Scientist: The binder covers a patch of loops on a DUF2913 family protein from Ferrimonas, including its N-terminus.

The target is MTSPFALDILSLAQQGLTELAQSQAKGRTAKSPASEAHYFSAWVTLAIKQKRFPHSSAAQLKAWQKQARTKGQGAALKQVFEQIVATYGPLFENPEKPVSMRQFEALAEQLDEAGWVVEPEQEIDGTFVHHTDGQGSLVLCARQQKEHFVDDDALVKPVSLYVRGDMRAFVQLAFDQGLLLHKVTDYKSKVKYHGEYLVYPGNRGTILAELIQPGQ

The starting design, a 92-residue minibinder, is SEFKKVKDKLKELREILIKGPTTEESLEKAEKTLKELEKVNFDEIEVLPEDIDDDSGDTDEERIPTQYYIYRYYKYVYAQKKAAYEEEQRRQ

Predicted structure:
Amino acid sequence: MTSPFALDILSLAQQGLTELAQSQAKGRTAKSPASEAHYFSAWVTLAIKQKRFPHSSAAQLKAWQKQARTKGQGAALKQVFEQIVATYGPLFENPEKPVSMRQFEALAEQLDEAGWVVEPEQEIDGTFVHHTDGQGSLVLCARQQKEHFVDDDALVKPVSLYVRGDMRAFVQLAFDQGLLLHKVTDYKSKVKYHGEYLVYPGNRGTILAELIQPGQ
Amino acid sequence: SEFKKVKDKLKELREILIKGPTTEESLEKAEKTLKELEKVNFDEIEVLPEDIDDDSGDTDEERIPTQYYIYRYYKYVYAQKKAAYEEEQRRQ
């Protein structure tokens, strides 16, 4: 079965922002960062207690609760919810739209234009080595590129992207091509000094994707 | 086996939706096959040893989710081609 997480988390974030706005319109929550942070800390805790949202969201809600308790305003949950809506919203306007091989090709083209090195996976003595002189780097698994798509088009099994470089820029470029990135590791992937990110069929990962930062 | 039957139906959809021309007849055939697949519980399909005919070594779980995503892709392609076909008929 396809994981419901992506649609569930988008709906959850939208609901949280709507309820904050309603509380502020009634004068019950101030429009300050401190008041908004307190609001979402309480909101997440109550949502967990009441089992308000689908099971797919439970782990993420618990993670946010922990972050709010340890970081206070630093958890920035309003901004996280806004980023979820900005990232997921456009990509799930048609929830049935597949991820296409062409989106990866376009990403590779955009990265090349931005000065990144894009290469197929190379293996030396059981360890993958990819040489760069400080440029951003994307390494692709040739087997996955051949085998994880049907009809040279639709993604039907997750693919790995091995990435080193400015991750904020990379996440934005992937998003511009309609791709959500799901972190496996920041550093200790099988490609030395590269993190690993998965793209799932239909962008339907089981965990929160890397989020864009809308505006400045 | 049920797994083989699902794969055969998906191959039929590929012939109709990807390789073949879009006609009223082909859309009707695709819709029928999609309705049959809609009844399948992909979570409960048993994959038998004889159903595996490649050397990939992939697990059965990966193969079942793969067939489900292929089904969803052809369902999406059908919807797009049906909408385009109906729009073209209105212009005539």
């Amino acid at each position: 079965m396809t994981s419901p997480f992506a649609l569930d988390i988008l709906s959850l974030a939208q609901q949280g922002l709507t309820e904050l706005a309603q509380s502020q319109a009634k004068g019950r929550t101030a429009k300050s960062p401190a008041s908004e942070a307190h609001y979402f800390s309480a909101w997440v805790t109550l949502a967990i207690k009441q089992k308000r949202f689908p099971h797919s969201s439970a782990a993420q809600l618990k993670a946010w609760q922990k972050q709010a308790r340890t970081k206070g305003q630093g958890a920035a949950l309003k901004q996280v919810f806004e980023q979820i809506v900005a990232t997921y919203g456009p990509l799930f306007e048609n929830p049935e739209k597949p991820v296409s091989m062409r989106q990866f090709e376009a990403l590779a083209e955009q990265l090349d234009e931005a000065g990144w090195v894009v290469e197929p996976e190379q293996e030396i003595d059981g360890t993958f080595v990819h040489h760069t002189d400080g440029q951003g780097s994307l390494v692709l698994c040739a087997r996955q590129q051949k085998e994880h798509f049907v009809d040279d088009d639709a993604l039907v099994k997750p693919v790995s992207l091995y990435v080193r470089g400015d991750m904020r820029a990379f996440v934005q470029l992937a998003f511009d091509q309609g791709l959500l990135l799901h972190k496996v590791t920041d550093y200790k992937s099988k490609v030395k000094y590269h993190g690993e990110y998965l793209v799932y069929p239909g962008n339907r990962g089981t965990i929160l994707a890397e989020l864009i930062q809308p505006g400045q | 086996s049920e797994f083989k039957k699902v794969k055969d139906k998906l191959k039929e959809l590929r012939e109709i939706l990807i390789k073949g021309p879009t006609t009223e007849e082909s859309l009707e055939k695709a819709e029928k096959t999609l309705k049959e697949l809609e009844k399948v519980n992909f979570d409960e399909i048993e994959v038998l040893p004889e159903d595996i005919d490649d050397d990939s070594g992939d697990t059965d779980e990966e193969r079942i989710p793969t067939q489900y995503y292929i089904y969803r892709y052809y369902k999406y392609v059908y919807a797009q081609k049906k909408a385009a076909y109906e729009e073209e008929q209105r212009r005539q």

How do they meet?

Colleague: Mostly through the binder's third helix, with help from its first helix and a loop. All structures and outcomes here are computed, not measured.

Scientist: Binder I70, on helix 3, packs against target V150 and V156. Does I70→L retain, exceed or fall short of the starting design's binding?

Colleague: It falls far short in the prediction, with no reliable placement on the target. Leucine is equally large and hydrophobic but branches differently, so shape may matter here.

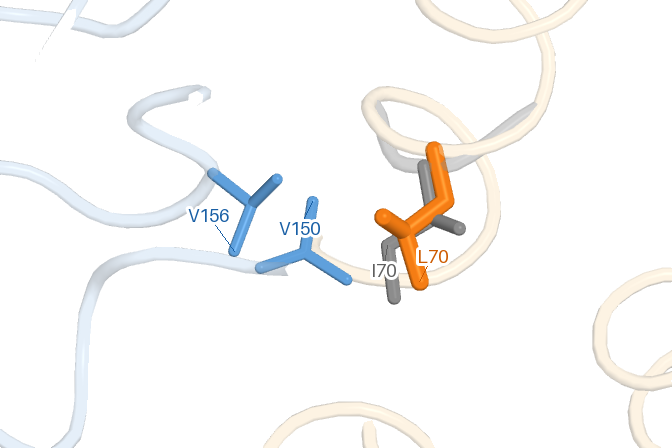
I70→L overlaid on the starting pose near V150 and V156, with the old side chain gray, the new one orange and target residues blue. Dashes in these pictures mark polar contacts in a single prediction; a bond that most other predictions lack is treated as absent in the text.

Scientist: Binder Y69, next door, rests on target T2, V156 and P201. Does the Y69→Q variant hold on as well?

Colleague: No, its predicted hold is much weaker, and its position is uncertain. Glutamine probably cannot replace the ring's broad packing surface.

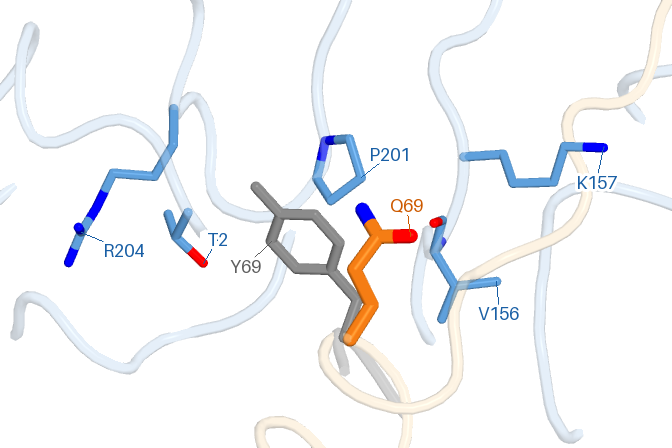
Y69→Q overlaid on the starting pose near target T2, V156 and P201.

Scientist: Return to binder I70, against those target valines. Tell me whether I70→W affects binding.

Colleague: It seems to: predicted binding weakens sharply, with no dependable pose. Tryptophan may be too bulky, and together with leucine it suggests a site sensitive to exact fit.

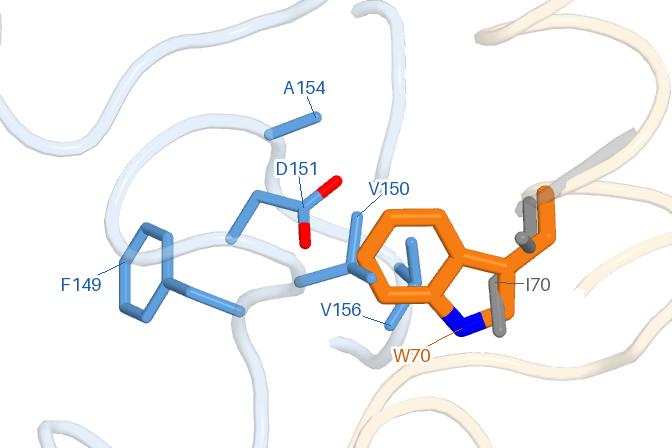
I70→W overlaid on the starting pose near target F149, V150 and V156.

Scientist: Binder Y73, on helix 3, packs on target P98, V150, D153 and A154 and hydrogen-bonds to D153. Does Y73→P undermine the design?

Colleague: Yes, severely, in the model, which finds no convincing complex. Proline removes the ring and hydroxyl and tends to break helices; any of these could be responsible.

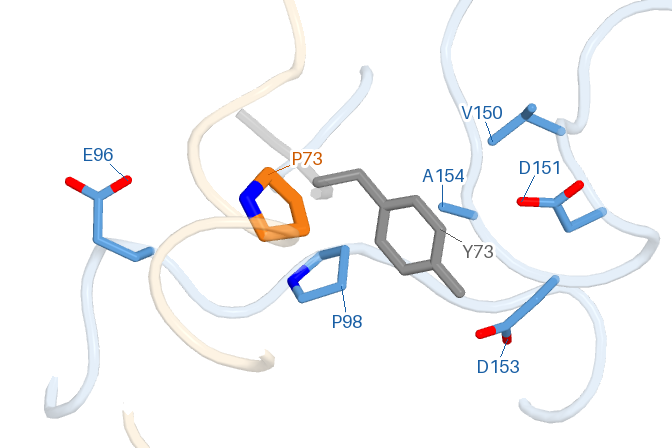
Y73→P overlaid on the starting pose near target P98, V150, D153 and A154.

Scientist: Binder D43, in a loop, lies against target M1 and hydrogen-bonds to its backbone. Where does D43→M stand against the starting design?

Colleague: Far below it in predicted binding, with no clear docking position. Methionine's side chain cannot make that hydrogen bond, though this may not be the cause.

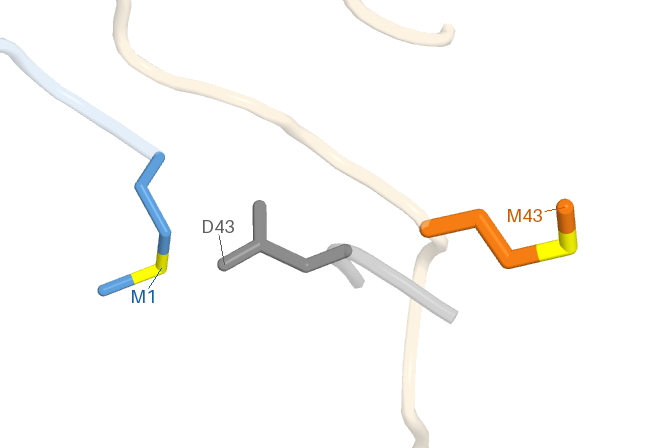
D43→M overlaid on the starting pose near target M1.

Scientist: With D43→F at that same contact with target M1, does the binder hold on as well?

Colleague: No, the modelled hold is far poorer, and the placement again unreliable. This design may accommodate a long or aromatic side chain badly there.

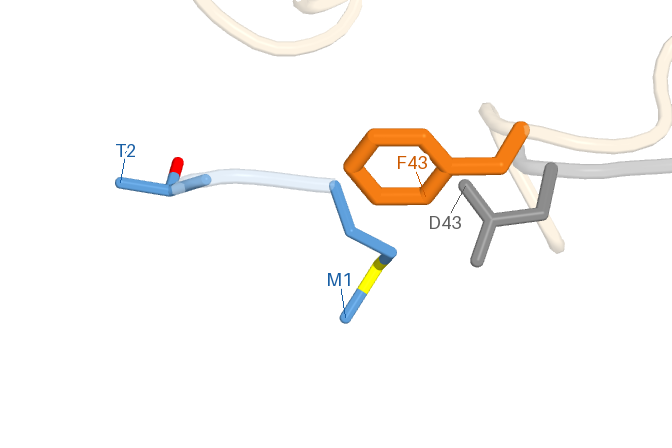
D43→F overlaid on the starting pose near target M1 and T2.

Scientist: Does Y69→F, at the binder ring touching target T2, V156 and P201, affect binding?

Colleague: Apparently: predicted binding drops steeply, and no trustworthy pose emerges. Only the hydroxyl is gone, and glutamine is no substitute either, so ring and hydroxyl may both be needed.

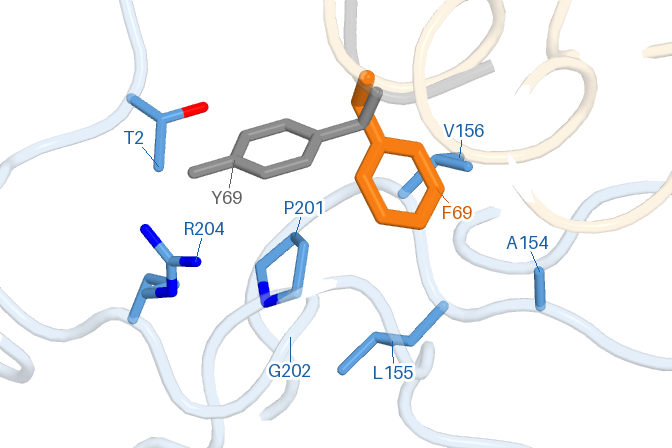
Y69→F overlaid on the starting pose near target T2, V156, P201 and R204.

Scientist: Binder Y68, on helix 3, packs against target M1 and T2. Does Y68→R undermine what already works?

Colleague: Yes, predicted binding suffers greatly, and the complex is poorly defined. A flexible, charged chain probably supports the target's N-terminus less well than a flat ring.

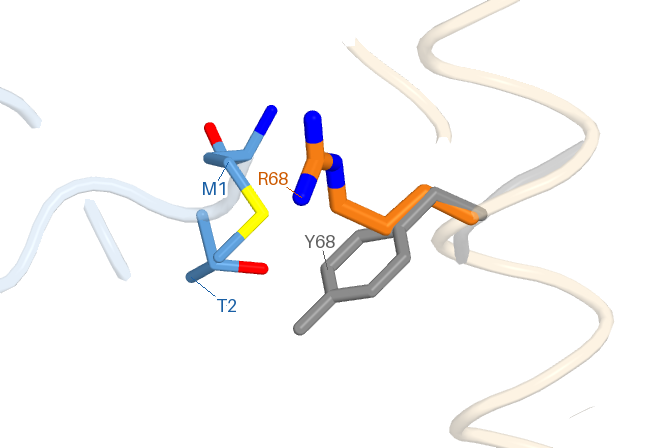
Y68→R overlaid on the starting pose near target M1 and T2.

Scientist: On helix 1, binder R14 packs against target D151 and forms a salt bridge with it. Does R14→L match, beat or trail the starting design?

Colleague: It trails far behind in the prediction, without a credible pose. Leucine cannot pair with a carboxylate, so losing the salt bridge is a likely reason.

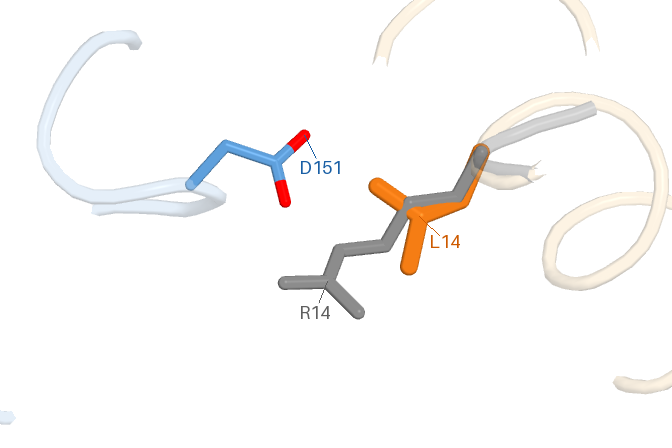
R14→L overlaid on the starting pose near target D151.

Scientist: Back at binder Y68, on target M1 and T2, does Y68→T hold on as well?

Colleague: No, it is expected to bind far less well, and its placement is unresolved. Threonine has a hydroxyl but, like arginine, lacks the ring that seems to matter.

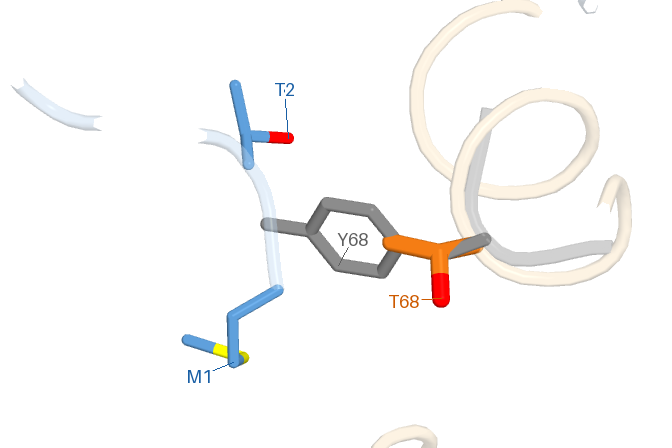
Y68→T overlaid on the starting pose near target M1 and T2.

Scientist: Binder I64, on helix 3, has no steady target contact. Tell me whether I64→V affects binding.

Colleague: It seems to: predicted binding improves greatly, and this variant becomes the template for further mutations. V64 only grazes target M1, and binder R72 loses a hydrogen bond to target T2, so the contacts don't explain the gain. A smaller side chain may let the helix settle better.

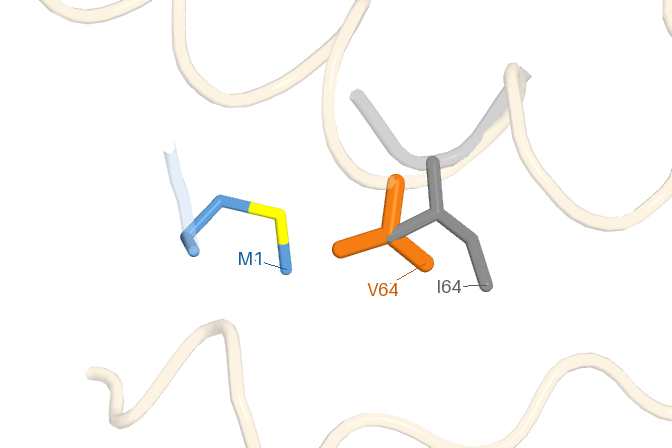
I64→V near target M1.

Scientist: With V64 in place, binder Y69 still packs on target T2, V156 and P201. Does Y69→F undermine this template?

Colleague: Yes, predicted binding falls drastically, leaving no reliable pose. The same result in both backgrounds strengthens the case for the hydroxyl.

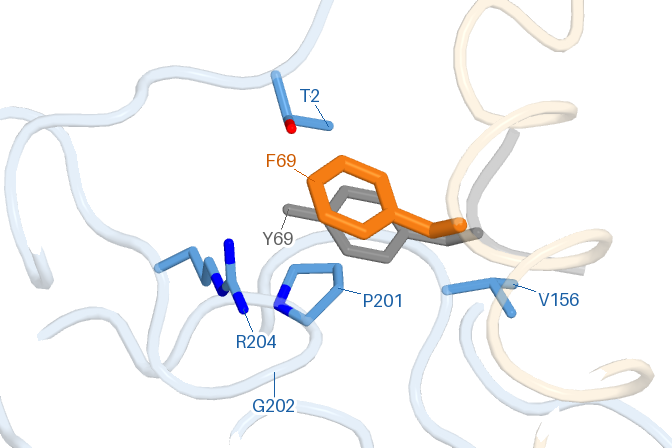
Y69→F overlaid on the template's pose near target T2, V156, P201 and R204.

Scientist: Binder D58, in a loop, forms a salt bridge with target K157. Does D58→G retain, exceed or fall short of the template's binding?

Colleague: It roughly retains the predicted binding, and D58 stays. Glycine only brushes K157, while binder R72 regains its hydrogen bond to target T2. The salt bridge may contribute little, or the changes may offset each other.

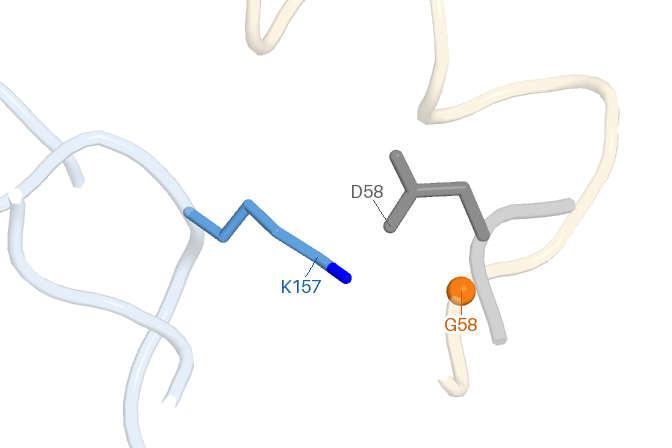
D58→G near target K157.

Scientist: Binder P65, early in helix 3, packs against target M1. Does P65→S hold on as well?

Colleague: Yes, and better, the model predicts, so the template now carries I64→V/P65→S. Serine still packs on M1, and binder I70 loses contact with target V150, which offers no obvious explanation. Removing proline's backbone constraint may let the helix sit more comfortably.

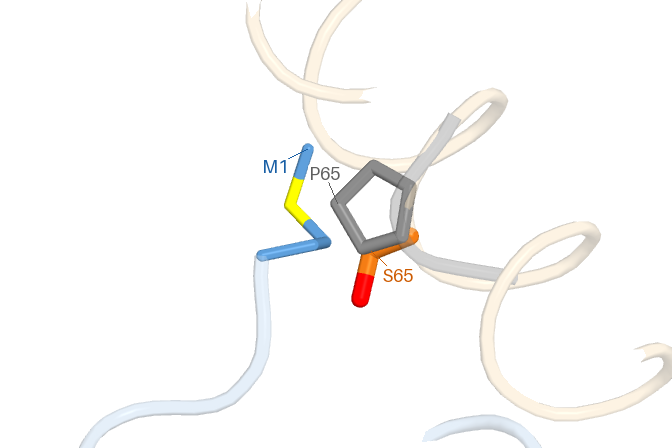
P65→S near target M1.

Scientist: Binder Y76, farther along helix 3, packs on target E96, K97 and P98. Does Y76→F affect binding?

Colleague: It doesn't appear to in the prediction, and the template keeps tyrosine. Phenylalanine loses E96 but stays against K97 and P98, suggesting that this hydroxyl is dispensable.

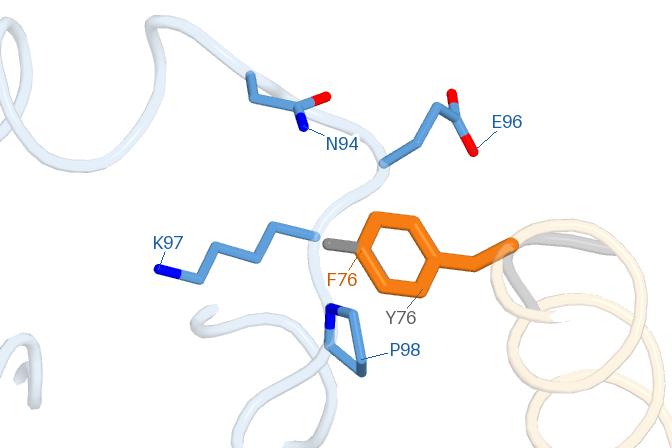
Y76→F near target E96, K97 and P98.

Scientist: In this template, binder D43 hydrogen-bonds to the backbone of target M1. Does D43→L undermine binding?

Colleague: No, predicted binding keeps pace, though D43 stays. Leucine packs on M1 instead, so the hydrogen bond isn't essential here. The contrast with methionine and phenylalanine could reflect side-chain shape or the changed template.

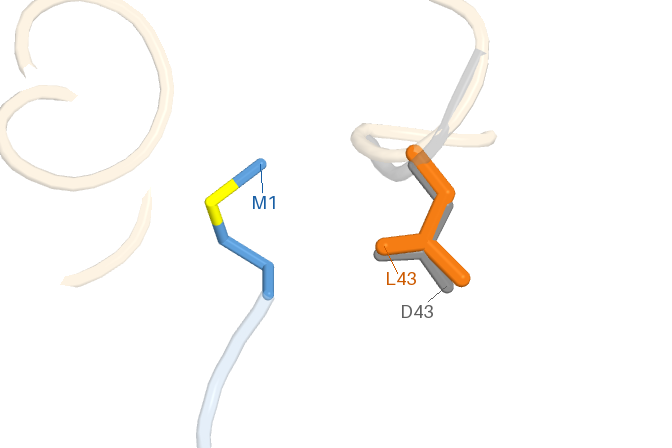
D43→L near target M1.

Scientist: Take binder Y76 again, against target E96, K97 and P98. How does Y76→D compare with the template?

Colleague: It falls short in predicted binding and is not kept. Aspartate packs only on P98, which binder Y73 no longer touches. Binder R72 gains packing on target E96 and hydrogen bonds to the P95 and E96 backbone, apparently without compensating. Since phenylalanine is tolerated, the lost ring or a negative charge near E96 probably explains the drop.

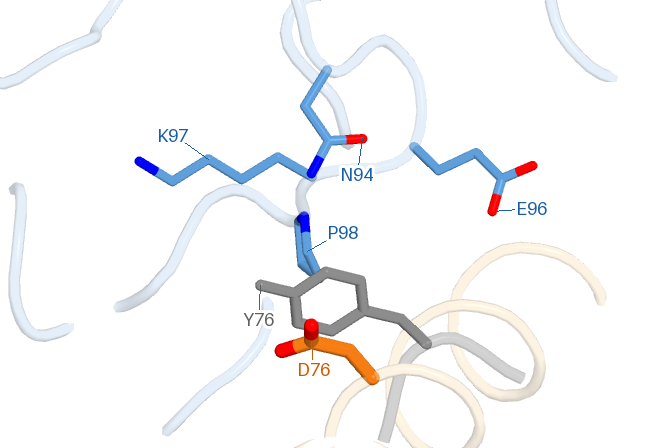
Y76→D near target E96, K97 and P98.

Scientist: Which design comes out best overall?

Colleague: The I64→V/P65→S variant, with a confidently modelled interface and far better predicted binding than the start.

Its sequence is SEFKKVKDKLKELREILIKGPTTEESLEKAEKTLKELEKVNFDEIEVLPEDIDDDSGDTDEERVSTQYYIYRYYKYVYAQKKAAYEEEQRRQ

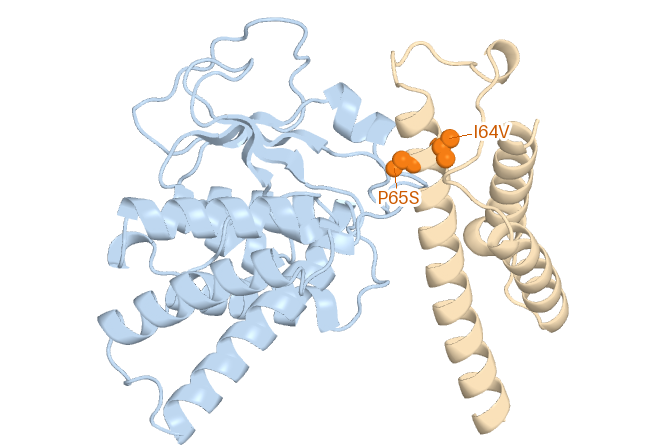
The final complex, with the target pale blue, the binder pale orange and the changed side chains, V64 and S65, as orange spheres.

Scientist: So what does this target want from a binder?

Colleague: The predictions favor a helix rich in aromatic side chains. Binder Y68 covers target M1 and T2. Binder Y69 packs on target V156 and P201 and, in the final model, hydrogen-bonds to T2, which may explain its hydroxyl's value. Binder Y73 spans target P98 to D153, although only proline is tested against it, and position 76 accepts tyrosine or phenylalanine.

They also favor isoleucine at binder position 70 against target V156, arginine at 14 opposite target D151, and the small valine and serine at 64 and 65 beside target M1. Binder D58 looks replaceable, as does D43 by leucine in the final template.

By the same predictions, avoid removing the rings at 68, 69, 73 or 76, dropping the hydroxyl at 69, reshaping 70 or losing the charge at 14, and be wary of methionine or phenylalanine at 43.